Researcher: The target is a Gfo/Idh/MocA family oxidoreductase from Varibaculum.

Target sequence: MLKFGLLGAGRIGHVHAKTLAANPDASLEVVFDIRQEAADELAKKYGGRGVTDEKEIWDNPDIDAVIIGSPTPLHVPHIIAAAKSGKAALCEKPVAMETAKVEELREALKGLDPTVMMGFNRRFDP

Starting minibinder sequence: MKKKYRIALTLLEVLYFSKLSDEKIEKLFEEARKNPSKETVKELLKIANEKLKKKDGYSIELYFNQ

Co-folded model of the target and the binder:
């Protein structure tokens, strides 16, 4: 059974946590949000424990993967943190609002072996 | 070795089913979990994208060791 952390307990976090909870091969272990009440509410509903320090996810060797439901400015930092802690990541687009941030991500991932699954809505498709 | 592909399948499944419910593709994921491989991940990614593009114009990309 694969063990997941969730970054962000907002609307997107709830959408993915619901799908994760229905998956027979996955479990939600830790939910991070800066708002303790939001993290606790999501964890109560879908599993795991609510925390307000994201290091509880990064430093937890039992977590295999993360779902990044944080605000867009945090997507690149969170993908990098996942890769550096040896965890896979699921992230909705946009990954970043600026090309400079996309280049920063590419440079930070050099020499790592990340698994990153990204979703693109119709607005960003060619 | 196979854990990497099992993780990729699970991420794809979570993302797909957040957008669309489909019994046929659910069974495909069940079968793929029995023997995860790079080829199985690529096949399911292609099928998932074909279905998501038709419904909603949504697509999924996977980045991992080329």

Modeller: Every structure and every effect on binding here is a computed prediction, not a measurement.

Researcher: Consider asparagine in place of the binder's Ile7 and glutamate in place of Gly57. Do they raise, lower or preserve binding?

Modeller: They lower predicted binding. Asn7, in the first helix, still touches target Leu2, and Glu57, in a loop, keeps the backbone hydrogen bond to target Arg122. However, binder Arg6 loses contact with Leu2, and binder Lys3 loses its salt bridge to target Asp64. A polar residue may seat the helix less well, but either substitution could be responsible.

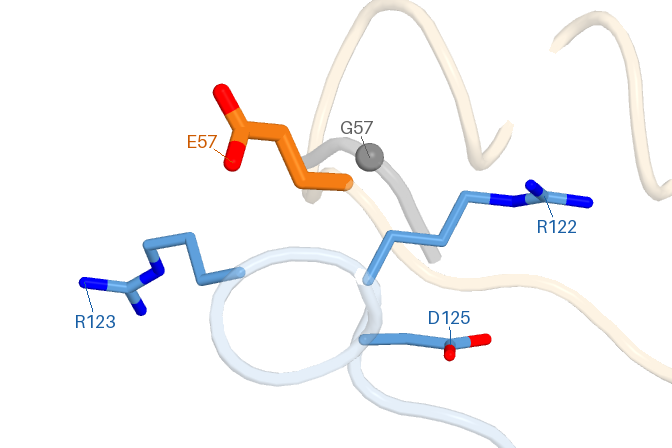
Glutamate (orange) in place of binder Gly57 (gray), with target Arg122, Arg123 and Asp125 in blue. Each close-up shows one of several predicted models, with close polar atoms joined by dashes; the discussion ignores those that don't recur across predictions.

Researcher: Determine whether binding rises with aspartate in place of Glu61.

Modeller: No, it is predicted to stay about flat, so the parent sequence stands. Both residues, on the binder's strand, form a backbone hydrogen bond with target Met118 and rest against target Phe120. The length of the acidic side chain seems to matter little.

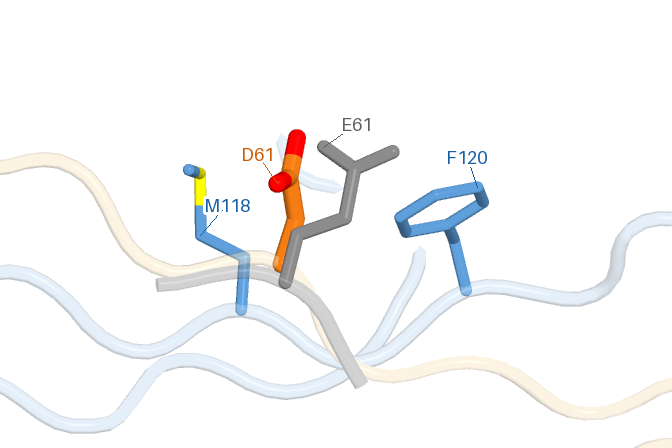
Aspartate in place of binder Glu61, with target Met118 and Phe120.

Researcher: Gain, loss or no change from glycine in place of Leu12 and alanine in place of Ser18?

Modeller: A large predicted loss. In the parent sequence's first helix, Leu12 lies against target Met117, while Ser18 only grazes target Val15, His16 and Thr19. This design cannot be placed reliably on the target, so its contacts are unknown. Glycine removes a hydrophobic side chain and tends to destabilize helices, a plausible cause, though alanine may contribute.

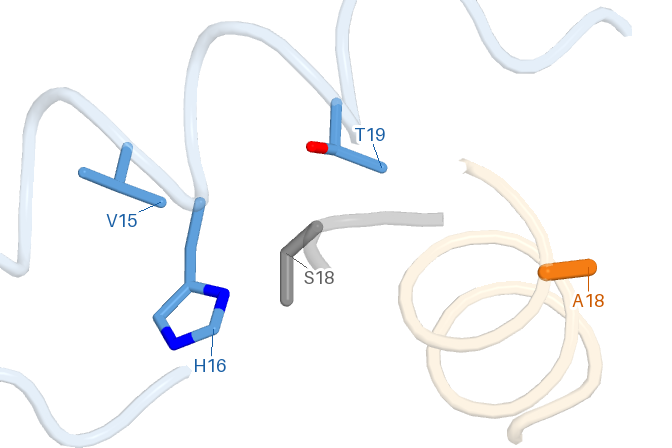
Alanine in place of binder Ser18, overlaid on the parent sequence's pose, with target Val15, His16 and Thr19.

Researcher: Does threonine in place of Val14, with phenylalanine in place of Tyr58, bring stronger binding than the parent sequence has?

Modeller: No, predicted binding roughly matches it, and neither is kept. On the helix, Thr14 holds on to target Thr19 and Leu90 but loses Leu20. On the strand, Phe58 gives up the hydrogen bond to target Glu92, stays against target Gly119 and Phe120, and adds Asn121. Similar shapes may explain the tolerance.

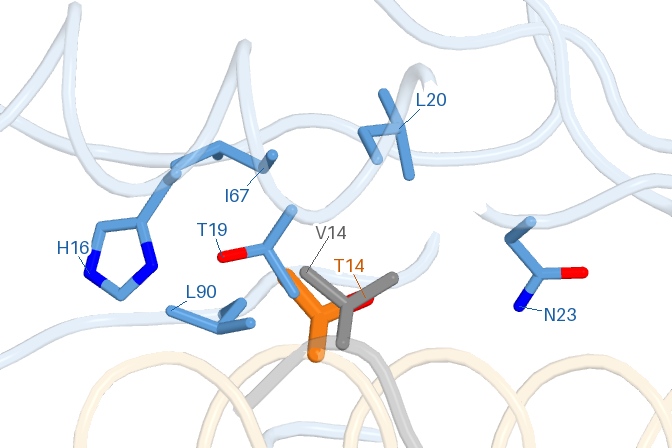
Threonine in place of binder Val14, with target Thr19, Leu20 and Leu90.

Researcher: Were the binder to carry serine in place of Leu11 and threonine in place of Ser59, how would it fare?

Modeller: Likely worse than the parent sequence. Leu11 reaches from the helix into a hydrophobic patch of target Phe4, Leu90 and Met117, and the small, polar serine loses Phe4. Thr59 preserves the strand's backbone bond to target Phe120, so position 11 is the likelier cause.

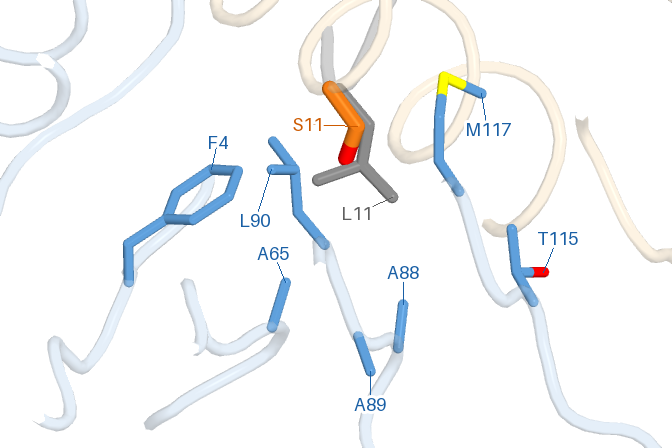
Serine in place of binder Leu11, with target Phe4, Leu90 and Met117.

Researcher: Consider glutamine in place of Leu11 and aspartate in place of Tyr58. Is binding raised, lowered or preserved?

Modeller: Lowered, in the prediction. Gln11 hydrogen-bonds to the backbone of target Ala89 but loses Phe4. Asp58 bonds to the backbone of target Arg122 but loses Glu92 and Gly119. The new polar bonds apparently do not make up for the lost contacts.

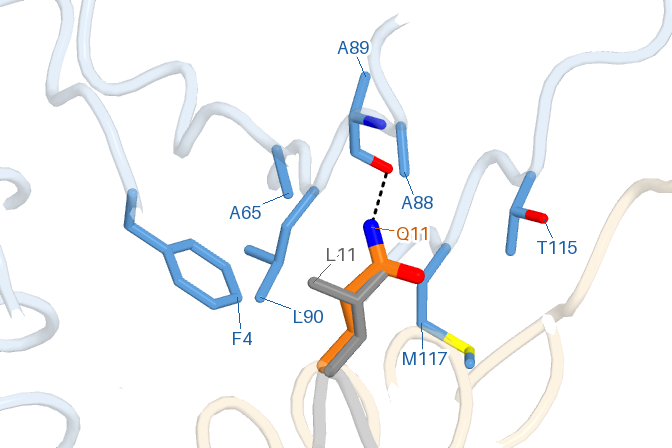
Glutamine in place of binder Leu11, with target Phe4, Ala89, Leu90 and Met117.

Researcher: Determine whether binding rises with isoleucine in place of Glu61.

Modeller: Yes, predicted binding rises, and this design becomes the parent sequence. The backbone bond to target Met118 and the contact with target Phe120 persist, so the contacts alone do not explain it. Isoleucine favors strands and is hydrophobic, which may suit these neighbors better than either acidic residue does.

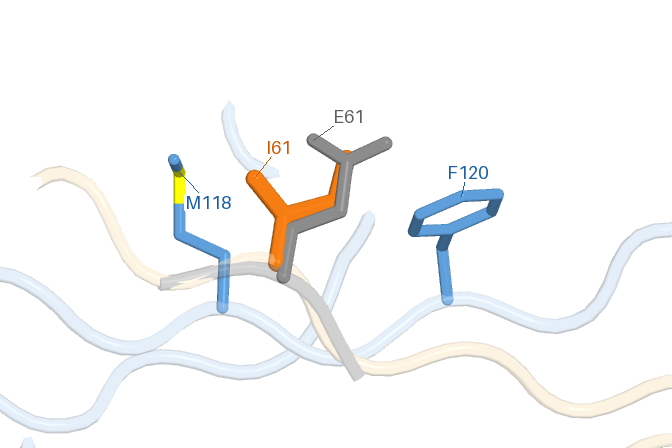
Isoleucine in place of binder Glu61, with target Met118 and Phe120.

Researcher: Gain, loss or no change from alanine in place of Leu12?

Modeller: A predicted loss. Ala12 still touches target Met117, as binder Leu45 now does too, but binder Arg33 and Tyr63 lose target Pro24 and Pro114, respectively. Since alanine is comfortable in helices, the result suggests that leucine's bulk matters here.

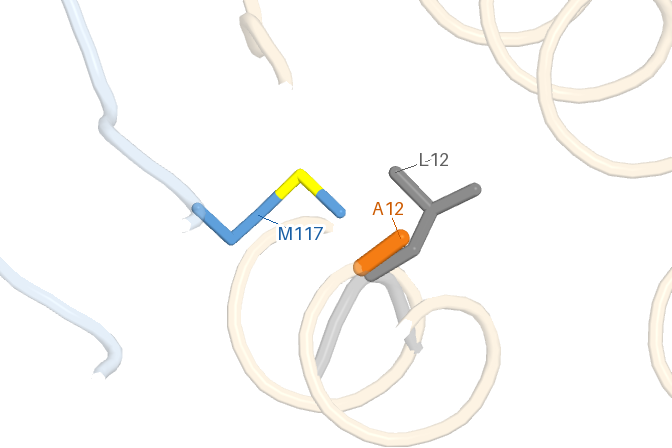
Alanine in place of binder Leu12, with target Met117.

Researcher: Does arginine in place of Lys55, with alanine in place of Tyr63, bring about stronger binding?

Modeller: No, modelled binding weakens. Position 55, in the third helix, has no lasting contact with the target either way. Ala63 keeps the strand's backbone bond to target Val116 but loses the ring's packing against target Leu109, Pro114 and Val116, which probably accounts for the drop.

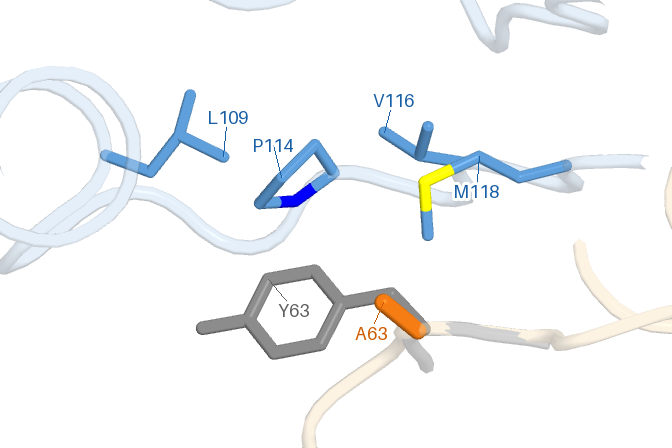
Alanine in place of binder Tyr63, with target Leu109, Pro114 and Val116.

Researcher: Were the binder to carry histidine in place of Lys19 and glutamate in place of Ile61, how would it compare?

Modeller: Likely worse than the parent sequence. In the first helix, His19 makes a hydrogen bond to target Glu92 where lysine makes a salt bridge. Glu61 gains a salt bridge to target Arg106, yet it undoes a favorable substitution. An added charge pair does not guarantee a better design, although the two effects cannot be separated here.

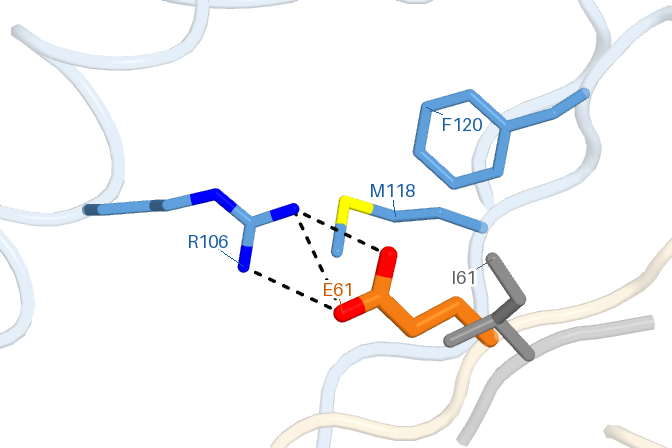
Glutamate in place of binder Ile61, with target Arg106, Met118 and Phe120.

Researcher: Consider isoleucine in place of Tyr63 and threonine in place of Phe64. Do they raise, lower or preserve binding?

Modeller: They raise predicted binding, and both join Ile61 in the parent sequence. Ile63 keeps the backbone bond to target Val116 and trades the tyrosine's packing partners for target Leu105. In the following loop, Thr64 exchanges contact with target Thr115 for a hydrogen bond to the backbone of target Pro114. Unlike alanine, isoleucine may be large enough to pack well, but either substitution could supply the gain.

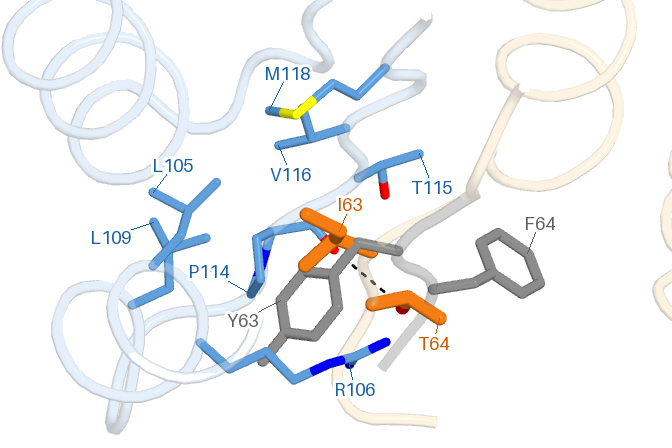
Isoleucine and threonine in place of binder Tyr63 and Phe64, with target Leu105, Pro114, Thr115 and Val116.

Researcher: Determine whether binding rises with glutamine in place of Val14 and lysine in place of Tyr58.

Modeller: No, it is predicted to fall sharply. Gln14 adds hydrogen bonds to target His16 but puts a polar group among target Leu20, Ile67 and Leu90. Lys58 loses target Glu92, Gly119 and Phe120, merely brushing Lys93 and Val95, and binder Gly57 loses its backbone bond to target Arg122. Both a buried amide and a loosened strand could be costly.

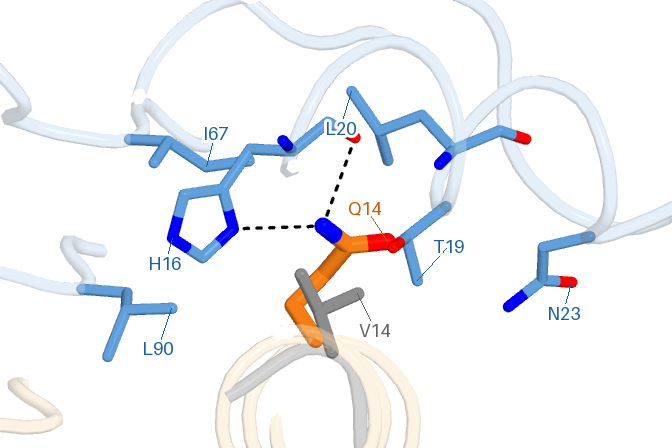
Glutamine in place of binder Val14, with target His16, Leu20, Ile67 and Leu90.

Researcher: Gain, loss or no change from asparagine in place of Leu15?

Modeller: A computed loss. Leu15, on the first helix, lies against target Leu90 and Glu92. Asparagine retains only Leu90, and binder Leu11 loses target Ala89. A polar residue less suited to helices probably covers this surface poorly.

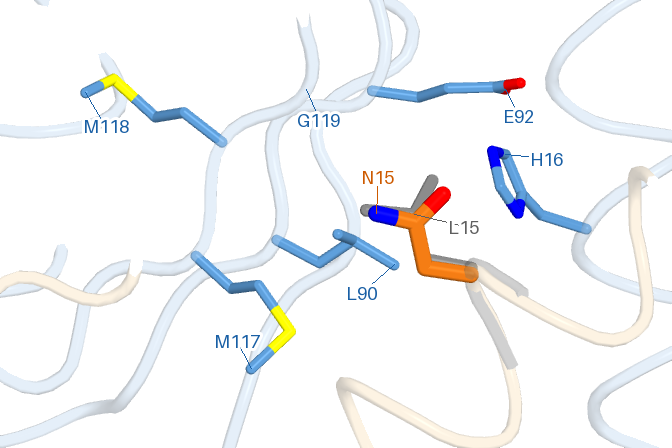
Asparagine in place of binder Leu15, with target Leu90 and Glu92.

Researcher: Does alanine in place of Arg6, with tyrosine in place of Leu12, strengthen binding?

Modeller: No, predicted binding weakens greatly. Early in the first helix, Ala6 gives up arginine's contact with target Leu2 and its salt bridge to target Asp25, although binder Arg33 now pairs with Asp25. Tyr12 still meets target Met117, but its ring may fit less well than leucine. The contacts do not settle which matters more.

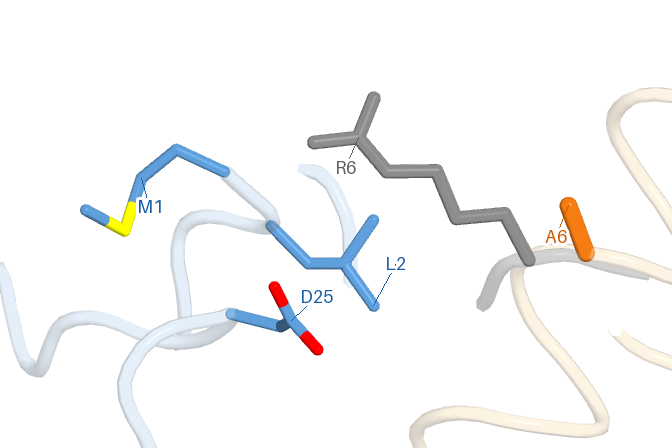
Alanine in place of binder Arg6, with target Met1, Leu2 and Asp25.

Researcher: How would a design with methionine in place of both Leu11 and Arg33 fare?

Modeller: Likely far worse than the parent sequence. Met11 keeps leucine's partners and adds target Ala65 and Leu90, while Met33, in the second helix, loses target Pro24. Binder Arg6 parts from target Leu2 and Asp25, binder Thr10 loses target Phe4, and binder Glu13 approaches the like-charged Asp25. This suggests a shifted first helix, with local gains paid for elsewhere.

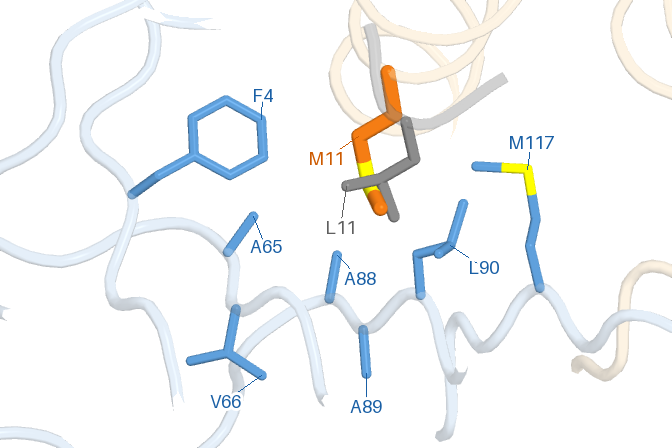
Methionine in place of binder Leu11, with target Phe4, Ala65, Ala89, Leu90 and Met117.

Researcher: Consider glutamate in place of Ser59. Does it raise, lower or preserve binding?

Modeller: It roughly preserves predicted binding and is not carried forward. Serine's hydrogen bond to target Arg122 disappears, but the backbone bond and packing with target Phe120 remain. This strand position seems to rely mainly on its backbone.

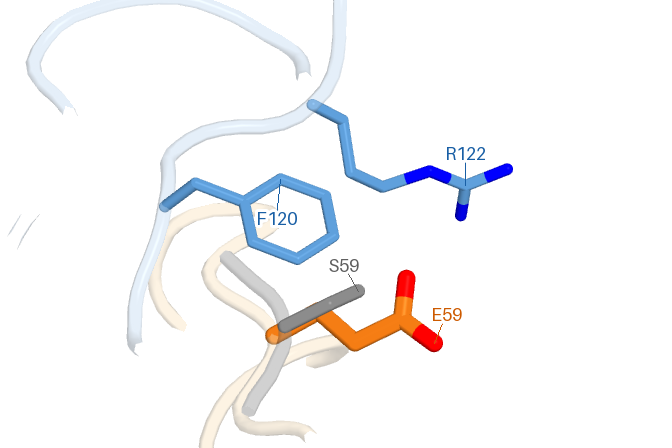
Glutamate in place of binder Ser59, with target Phe120 and Arg122.

Researcher: Determine whether binding rises with tryptophan in place of Tyr58 and tyrosine in place of Leu62.

Modeller: No, it is expected to stay about level, so the parent sequence stands. Trp58 rests against target Glu92 instead of hydrogen-bonding to it, keeps target Gly119 and Phe120, and adds Asn121. Further along the strand, Tyr62 touches target Met117 as leucine does. As with phenylalanine, an aromatic ring at 58 appears sufficient.

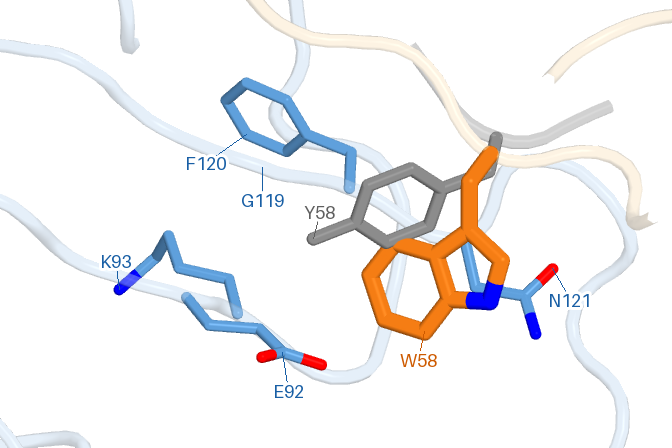
Tryptophan in place of binder Tyr58, with target Glu92, Gly119, Phe120 and Asn121.

Researcher: Which design is best overall?

Modeller: The one with isoleucine in place of both Glu61 and Tyr63, and threonine in place of Phe64. Its predicted binding is far better than the starting design's, and its interface is modelled with confidence.

Final sequence: MKKKYRIALTLLEVLYFSKLSDEKIEKLFEEARKNPSKETVKELLKIANEKLKKKDGYSIILITNQ

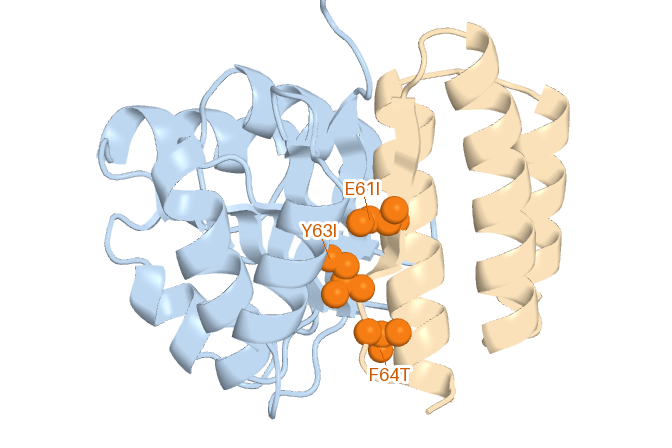
The final complex, with the target pale blue, the binder pale orange and the substituted side chains as orange spheres.

Researcher: What does this target want from a binder?

Modeller: The predictions favor a strand that pairs its backbone with target Val116, Met118 and Phe120, beside a helix covering target Phe4, Leu90 and Met117. On the binder's strand, they favor isoleucine over an acidic residue at 61, Ile63 together with Thr64 in the adjoining loop, and an aromatic ring at 58. Position 59 tolerates glutamate.

On the helix, they favor leucines at 11, 12 and 15 and a compact, branched residue at 14. The best design also keeps salt bridges from binder Lys3, Lys4, Arg6 and Lys19 to target Asp64, Asp113, Asp25 and Glu92, respectively.

The predictions disfavor alanine at binder position 12 and asparagine at 15. Less certainly, because these come from paired substitutions, they also argue against polar residues or methionine at 11, glycine or tyrosine at 12, glutamine at 14, a charge at 58, and alanine at 6 or 63.